# A nanobody against a DUF6265 protein

The nanobody covered a strand-rich face of a DUF6265 domain-containing protein from Pseudomonadota. Aromatic and aliphatic side chains lay beside exposed backbone there, bordered by loops and an N-terminal helix. Nothing described here was made or assayed; structures and binding effects alike were predicted.

Target: MIKLLKSAMIAAALLSGACAAQAQTAAPLAVATIDDAAWLAGRWVGEGFGGQMEEAWTPPVGGQMVGHFRYWRDGQPQFYEFLMMDVVEGGVRMRVKHFNPDMVGWEEKAEWVTFEPVSAGPDALIFNGLEIRREGADRIVMTIRLRHGETITEEILRFQRAPL

Starting binder: QVQLVESGGGLVQAGGSLRLSCAASGSTNGILYMGWYRQAPGKQRELVAAIFVGGATEYGDFVKGRFTISRGNAKNTVYLQMNSLSVEDTAVYYCAALKFLLRGGLRIYWGQGTQVTVSS

Computed backbone of the complex, before any changes:
């Protein structure tokens, strides 16, 4: 049973309009560096959209972190992501390209899914449309914005740190 | 923007079959899945079937093997083969697509719906 697909139906019919929750912001004066995201390094496994998820990040190098995401259902791969975080004016930015299982990309060569920075701190990376929050050393919670017409809901994805 | 256009609805006798089609156009890069939802009068919209970009499928519990979702060669068209129809399947059937937005986050797009009416 796919919770996201059924949640999307419910969102279409009975949304109360609760937007993305107010982010717990880091101090606004701090200058962001890629080290603000370093706690995300490692392998993370979870479930969402009715399937299984893996996200992994390597440590900072050259002002950037890179990672991957993969999603599968009942052992069948559905899509992959290549992920990058870097620092821009405004903070830590995340950009994503998506691929089919045969590595055909979704985005055009010069296009990305972009999550613009909002704030970064030791326990959270907050972007426009995506929040990643730390729950101790070994768990994270991601929330991703879901739009239906003028209504916005959030999908909550829970991950646990896992060894390679 | 994504536009979804359904076709193939109509009147059918109980026990019969229909095949619905949905074509997506516009900015179709980034669609994670496409699928069919239905809404009978006085009821909430419910999942009928969905197909993910990698081919995995999901069906609503009421389908019980009677319907099959598939994707066309162009990949932006999905079909719903509906067999063994009963009066309880009478509803407006909506195509839906879930897409990753370039500005971040997800959006659901809906078609205008196609009426399926099953007579006894």
């Amino acid at each position: 049973m796919i919770k996201l697909l059924k949640s999307a139906m419910i969102a279409a019919a009975l949304l109360s309009g609760a937007c993305a929750a107010q982010a717990q912001t880091a101090a606004p004066l701090a200058v962001a560096t890629i080290d603000d995201a370093a706690w995300l390094a490692g392998r993370w496994v979870g479930e969402g959209f009715g399937g299984q998820m893996e996200e992994a990040w390597t440590p900072p190098v050259g002002g950037q972190m890179v990672g991957h995401f993969r999603y599968w259902r009942d052992g069948q791969p559905q899509f992959y992501e290549f992920l990058m975080m870097d620092v821009v004016e405004g903070g830590v930015r995340m950009r994503v390209k998506h691929f089919n299982p045969d590595m055909v990309g979704w985005e055009e060569k010069a296009e990305w899914v972009t999550f613009e920075p909002v704030s970064a701190g030791p326990d959270a990376l907050i972007f426009n449309g995506l929040e990643i929050r730390r729950e101790g050393a070994d768990r994270i919670v991601m929330t991703i914005r879901l739009r239906h017409g003028e209504t916005i809901t959030e999908e909550i994805l829970r991950f646990q740190r896992a060894p390679l | 923007q994504v536009q979804l256009v359904e076709s193939g609805g109509g009147l059918v006798q109980a026990g019969g079959s229909l095949r619905l089609s949905c074509a997506a156009s516009g900015s179709t890069n980034g669609i994670l899945y496409m699928g069919w939802y239905r809404q009978a009068p006085g009821k909430q919209r419910e999942l009928v079937a969905a197909i993910f970009v990698g081919g995995a499928t999901e069906y609503g519990d009421f389908v019980k093997g009677r319907f099959t979702i598939s994707r066309g060669n162009a990949k932006n068209t999905v079909y719903l083969q509906m067999n063994s129809l009963s009066v309880e399947d009478t509803a407006v059937y909506y195509c839906a697509a879930l897409k990753f937005l370039l500005r971040g986050g997800l959006r659901i797009y809906w078609g205008q719906g196609t009426q399926v009416t099953v007579s006894s």

Numbering is sequential along each chain. The binder's CDR1 and CDR2 loops lay around target Gln78, Phe79 and Trp106, and its framework met the helix at Leu5 and Met9. CDR3 shared the aromatic patch and paired its backbone with target Thr114, Arg145 and Arg147.

## 1. p.Phe100Ile/p.Gly105Ile/p.Ile108Gln

With p.Phe100Ile/p.Gly105Ile/p.Ile108Gln, predicted binding ended up far worse than at the start. Binder Phe100 had rested on target Phe79, His98 and Trp106, binder Gly105 had grazed target Phe115, and binder Ile108 had covered target Leu146 and His148. The variant could not be placed reliably, and no single replacement could be blamed.

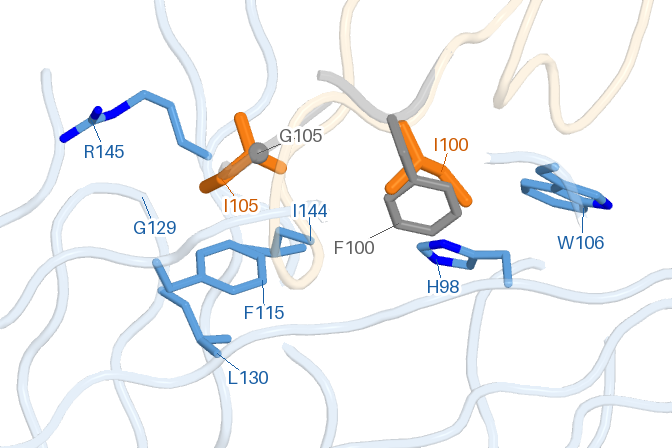
Replacements p.Phe100Ile/p.Gly105Ile on the earlier pose near target His98, Trp106 and Phe115, with old side chains gray, new ones orange and target residues blue. Here and below, any dashes link polar atoms that lie close in one sampled model; only those that persist from model to model count as bonds in the text.

## 2. p.Ile108Met

Grafting p.Ile108Met onto the running best left its predicted grip essentially unchanged, and it was not kept. Methionine gave up packing against target Leu146 and His148 but retained the backbone hydrogen bond to Arg147, which perhaps mattered more.

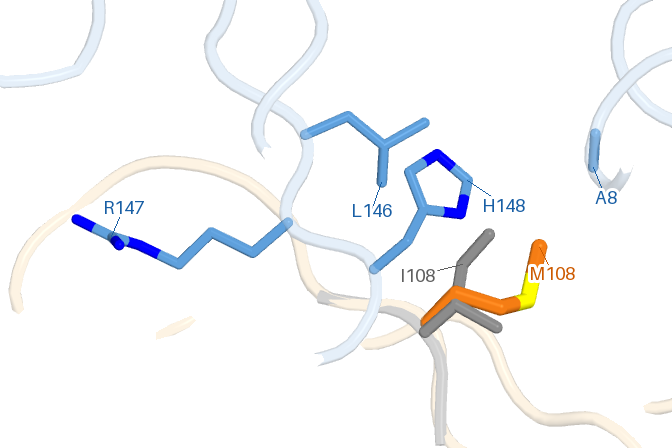
Replacement p.Ile108Met beside target Leu146, Arg147 and His148.

## 3. p.Phe100Met

After p.Phe100Met, the binder was predicted to hold on far more loosely than the running best. No dependable pose emerged. Methionine is also hydrophobic, so that property alone apparently could not reproduce the ring's fit against target Phe79, His98 and Trp106.

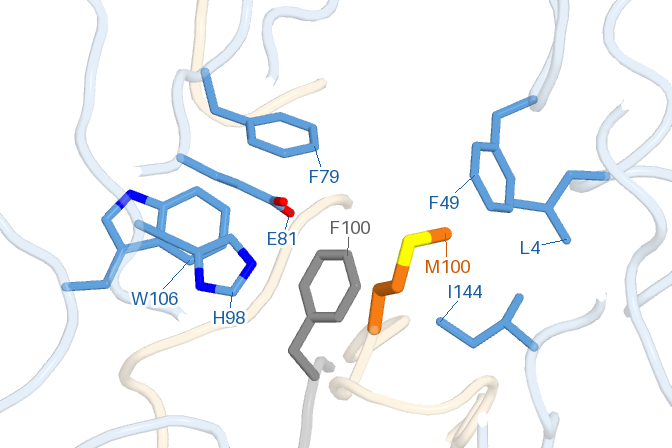
Replacement p.Phe100Met on the earlier pose, among target Phe79, His98 and Trp106.

## 4. p.Ile31Leu/p.Leu101Ile/p.Leu102Phe

As for p.Ile31Leu/p.Leu101Ile/p.Leu102Phe, computed binding ended up worse. The pose changed: binder residue 102 left target Val113 and its backbone bond with Thr114 for a largely hydrophobic patch including Phe69, Phe79 and Ile144. Binder Leu31 and Ile101 made backbone hydrogen bonds to target Arg73 and His98, respectively. These new contacts apparently did not repay the rearrangement.

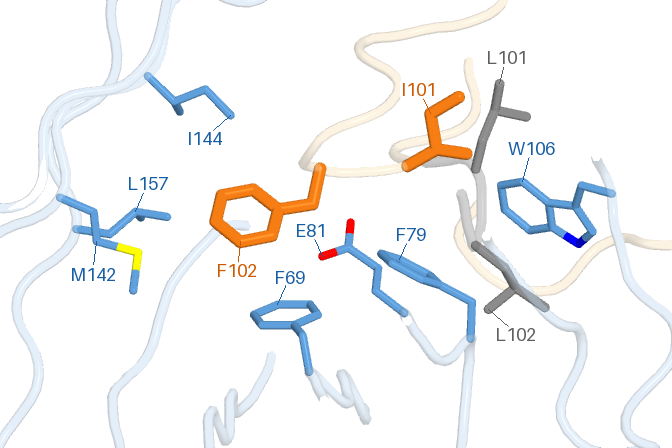
Replacements p.Leu101Ile/p.Leu102Phe near target Phe69, Phe79 and Trp106, with the old binder laid onto the new pose.

## 5. p.Ile31Trp

Adding p.Ile31Trp improved the modelled grip, making this variant the running best. Like isoleucine, the tryptophan only brushed target Trp106, so its own contacts did not explain the gain. The effect may have been indirect, since binder Val53 now reached target Gln78 and binder Phe100 reached target Ile144.

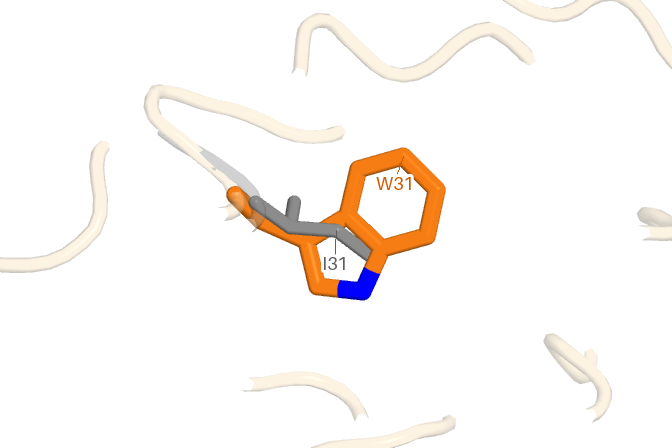
Replacement p.Ile31Trp, with no target residue near enough to draw.

## 6. p.Leu32Phe/p.Lys99Ser/p.Arg103Ser

After p.Leu32Phe/p.Lys99Ser/p.Arg103Ser, the binder was predicted to hold on more tightly, and all three were carried forward. Binder Phe32 met target Phe49 and Tyr71 as well as leucine's partner, Phe79. Binder Ser103 removed a positive charge near target Arg147, while binder position 99 made no lasting contact either way. Wider aromatic packing and reduced repulsion were both plausible causes, but neither was isolated.

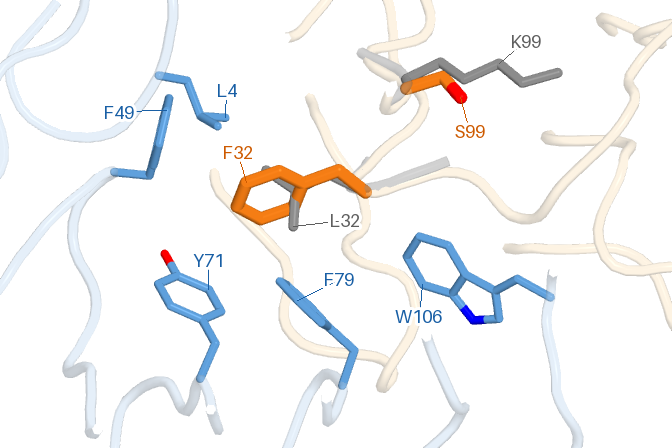
Replacements p.Leu32Phe/p.Lys99Ser with target Phe49, Tyr71 and Phe79.

## 7. p.Phe100Ser/p.Leu102Lys/p.Arg107Gly

With p.Phe100Ser/p.Leu102Lys/p.Arg107Gly, predicted binding ended up about as before, and the running best stood. Binder Ser100 and Gly107 largely withdrew from the aromatic patch and target Arg147, respectively. However, binder Lys102 formed a salt bridge with target Glu111, and binder Phe32 shifted onto target His98 and Trp106. These contacts may have compensated; in this combination, the ring at 100 was dispensable.

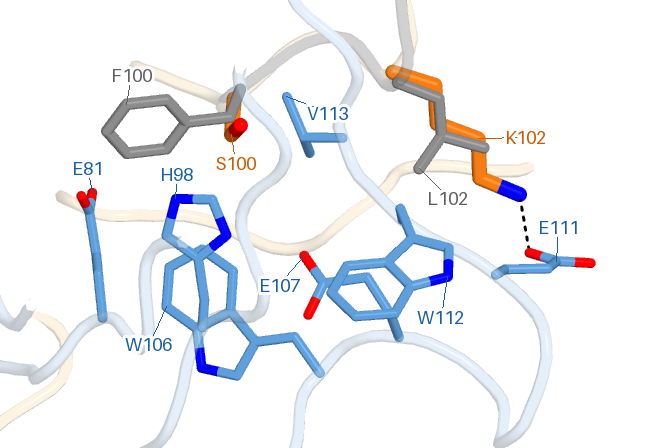
Replacements p.Phe100Ser/p.Leu102Lys near target His98, Trp106 and Glu111.

## 8. p.Gly104Glu

Grafting p.Gly104Glu onto the running best greatly loosened its computed grip. The backbone hydrogen bond to target Thr114 disappeared, and binder Phe100 came away from target Trp106. Glycine probably allowed a close approach or backbone conformation that a larger residue could not.

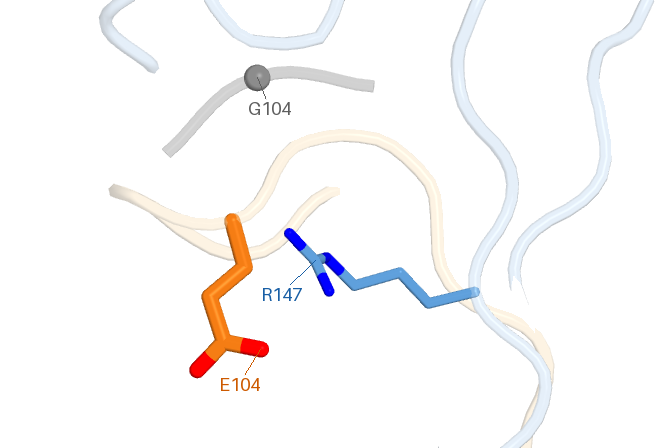
Replacement p.Gly104Glu near target Arg147, with the old binder laid onto the new pose.

## 9. p.Gly30Ala/p.Phe32Leu/p.Leu102Asp

After p.Gly30Ala/p.Phe32Leu/p.Leu102Asp, the modelled hold was looser than that of the running best. Binder Ala30 and Leu32 both leaned on target Trp106, but position 32 lost target Phe49 and Tyr71, and binder Phe100 lost target Phe79. Binder Asp102 kept the backbone bond to target Thr114. Thinner coverage of these rings may have contributed.

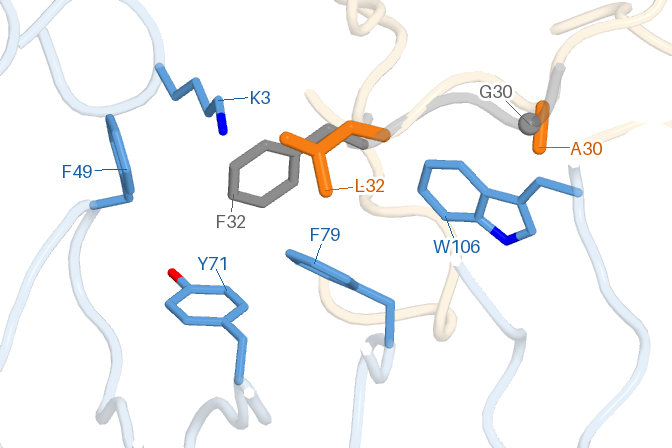
Replacements p.Gly30Ala/p.Phe32Leu with target Phe49, Tyr71, Phe79 and Trp106.

## 10. p.Asn29Pro

As for p.Asn29Pro, the variant was expected to bind about as well as before and was not retained. Proline kept the contact with target Glu107 and added Trp106, suggesting that CDR1 accepted a rigid residue here without benefiting.

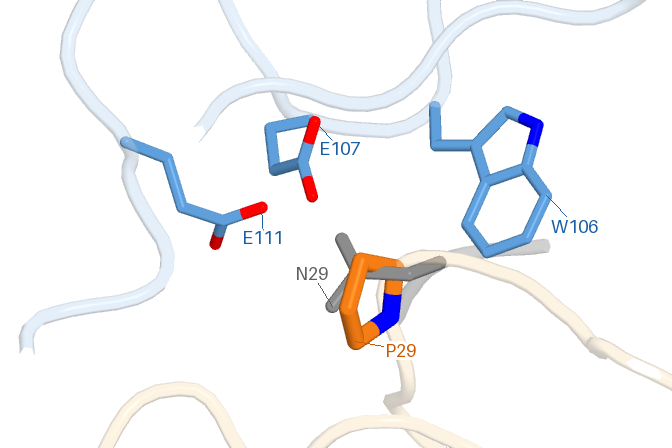
Replacement p.Asn29Pro beside target Trp106 and Glu107.

## 11. p.Leu106Met

Introducing p.Leu106Met left the predicted grip about the same, so leucine stayed. Methionine preserved the packing against target Phe49, Ile144 and Leu146 and the backbone bonds to Arg145 and Arg147, while also reaching Glu155. Either hydrophobic side chain seemed to suit this patch.

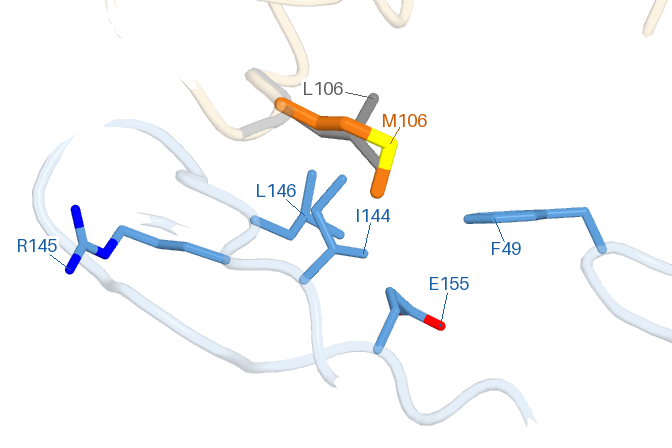
Replacement p.Leu106Met among target Phe49, Ile144, Leu146 and Glu155.

## 12. p.Trp31Ile/p.Ser103Glu/p.Ile108Met

After p.Trp31Ile/p.Ser103Glu/p.Ile108Met, the binder was predicted to hold on more tightly and became the running best. Binder Ile31 made no persistent contact, Glu103 only skimmed target Thr114 and Asn128, and binder Met108 kept target Arg147 and His148 while losing Leu5. Elsewhere, binder Asn29 and Phe32 engaged target Trp106.

Glutamate might have complemented target Arg147, but no salt bridge appeared. Because tryptophan at 31 had earlier helped and methionine at 108 had been neutral, the gain resisted simple attribution.

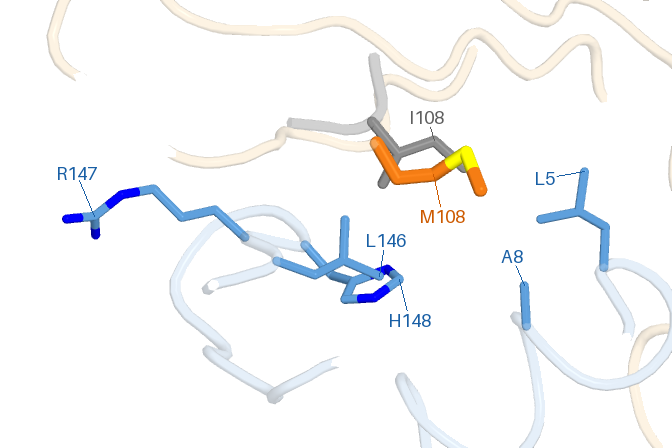
Replacement p.Ile108Met near target Leu5, Arg147 and His148.

## 13. p.Asn29Trp/p.Gly104Trp/p.Arg107Thr

With p.Asn29Trp/p.Gly104Trp/p.Arg107Thr, computed binding ended up far worse. Each new side chain found packing, but the hydrogen bonds to the backbone of target Trp106, Thr114 and Gly149 were lost. This again fitted a need for glycine at binder position 104, although the other replacements may have contributed.

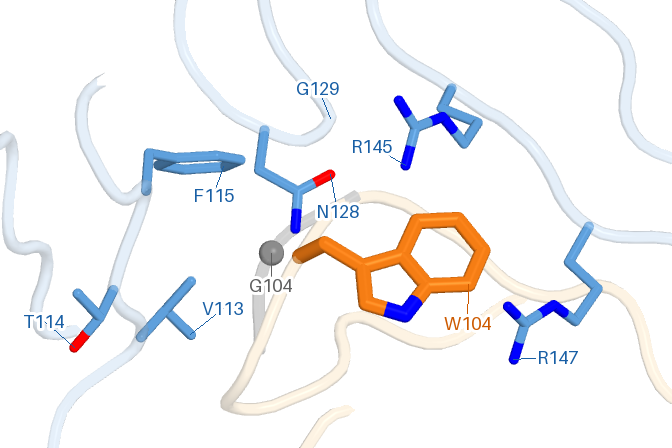
Replacement p.Gly104Trp with target Thr114, Arg145 and Arg147.

## 14. p.Gly55Glu/p.Glu103Ser/p.Leu106Asn

Grafting p.Gly55Glu/p.Glu103Ser/p.Leu106Asn onto the running best sharply loosened its predicted grip and left the pose uncertain. Serine at binder position 103 had been acceptable earlier. Likelier causes were polar Asn106 facing the target's hydrophobic patch, or the loss of binder Gly55, whose backbone had bonded to target Gln78.

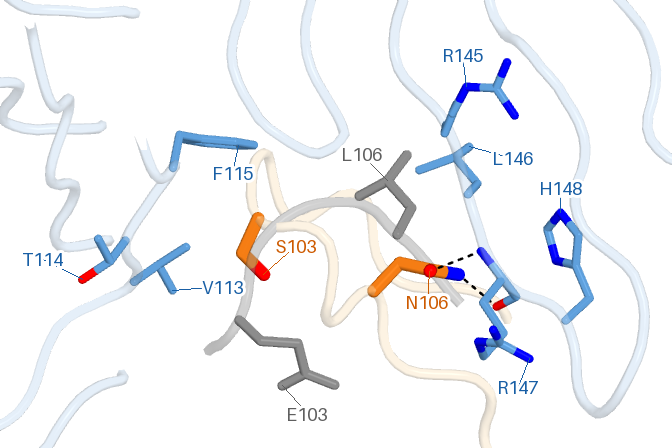
Replacements p.Glu103Ser/p.Leu106Asn near target Thr114, Arg145 and Leu146.

## 15. p.Phe32Arg/p.Glu58Trp/p.Leu101Phe

After p.Phe32Arg/p.Glu58Trp/p.Leu101Phe, the expected hold was far looser, with no trustworthy placement. Binder Phe32 had lain against target Phe79 and Trp106, binder Glu58 had formed a salt bridge with target Arg73, and binder Leu101 had been peripheral. Putting a charge among the rings and removing the ion pair could both have been costly.

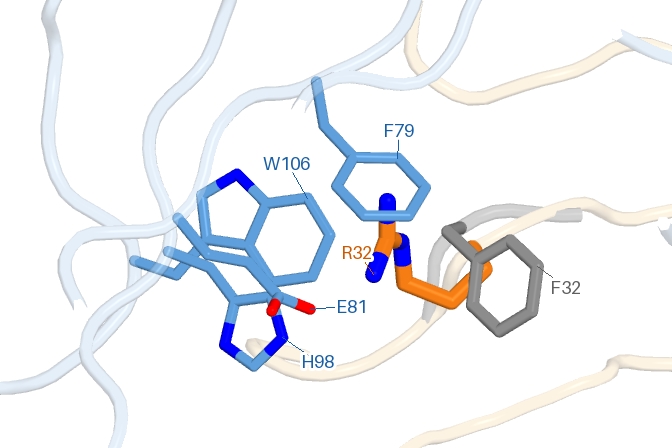
Replacement p.Phe32Arg on the earlier pose, near target Phe79, His98 and Trp106.

## 16. p.Tyr33Pro/p.Gly55Ile/p.Leu106Gly

As for p.Tyr33Pro/p.Gly55Ile/p.Leu106Gly, predicted binding ended up far worse, and no convincing complex emerged. The binder lost the side chains that had covered target Leu5 and the patch around Ile144. Proline and isoleucine may also have strained its backbone, but these effects could not be separated.

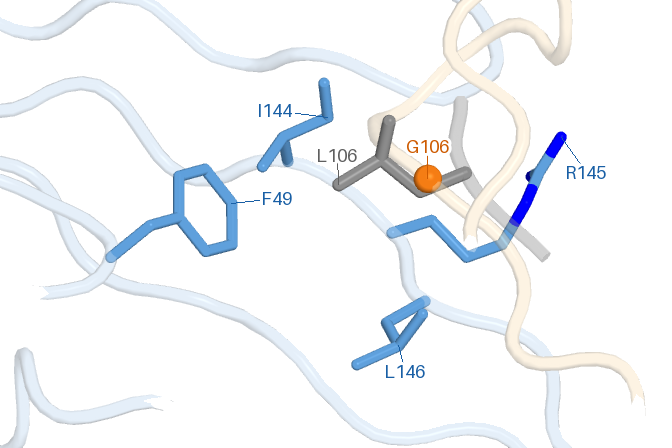
Replacement p.Leu106Gly on the earlier pose, beside target Phe49, Ile144 and Leu146.

## What this target wants from a binder

Variant 12 was the overall best and was predicted to bind far better than the start, from which it differed by p.Leu32Phe/p.Lys99Ser/p.Arg103Glu/p.Ile108Met.

Final binder: QVQLVESGGGLVQAGGSLRLSCAASGSTNGIFYMGWYRQAPGKQRELVAAIFVGGATEYGDFVKGRFTISRGNAKNTVYLQMNSLSVEDTAVYYCAALSFLLEGGLRMYWGQGTQVTVSS

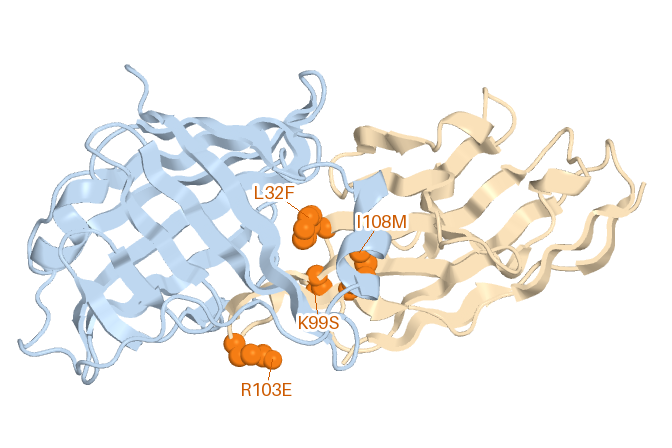
The final complex, with the target pale blue, the binder pale orange and side chains differing from the start as orange spheres.

The predictions favored a CDR3 that kept its backbone pairing with target Thr114, Arg145 and Arg147. On the binder, that went with glycine at 104, isoleucine or methionine at 108, and leucine or methionine at 106 over target Phe49, Ile144 and Leu146. They also favored phenylalanines at binder positions 32 and 100 against target Phe79 and Trp106, although serine at 100 was tolerated in one combination.

Less firmly, since the evidence came from combined replacements, they favored keeping binder Tyr33, Gly55 and Glu58, facing target Leu5, Gln78 and Arg73, respectively, and having glutamate or serine in place of arginine at binder position 103. They argued most clearly against a large residue at 104 and methionine at 100, and more tentatively against a charge at 32 or a polar or absent side chain at 106.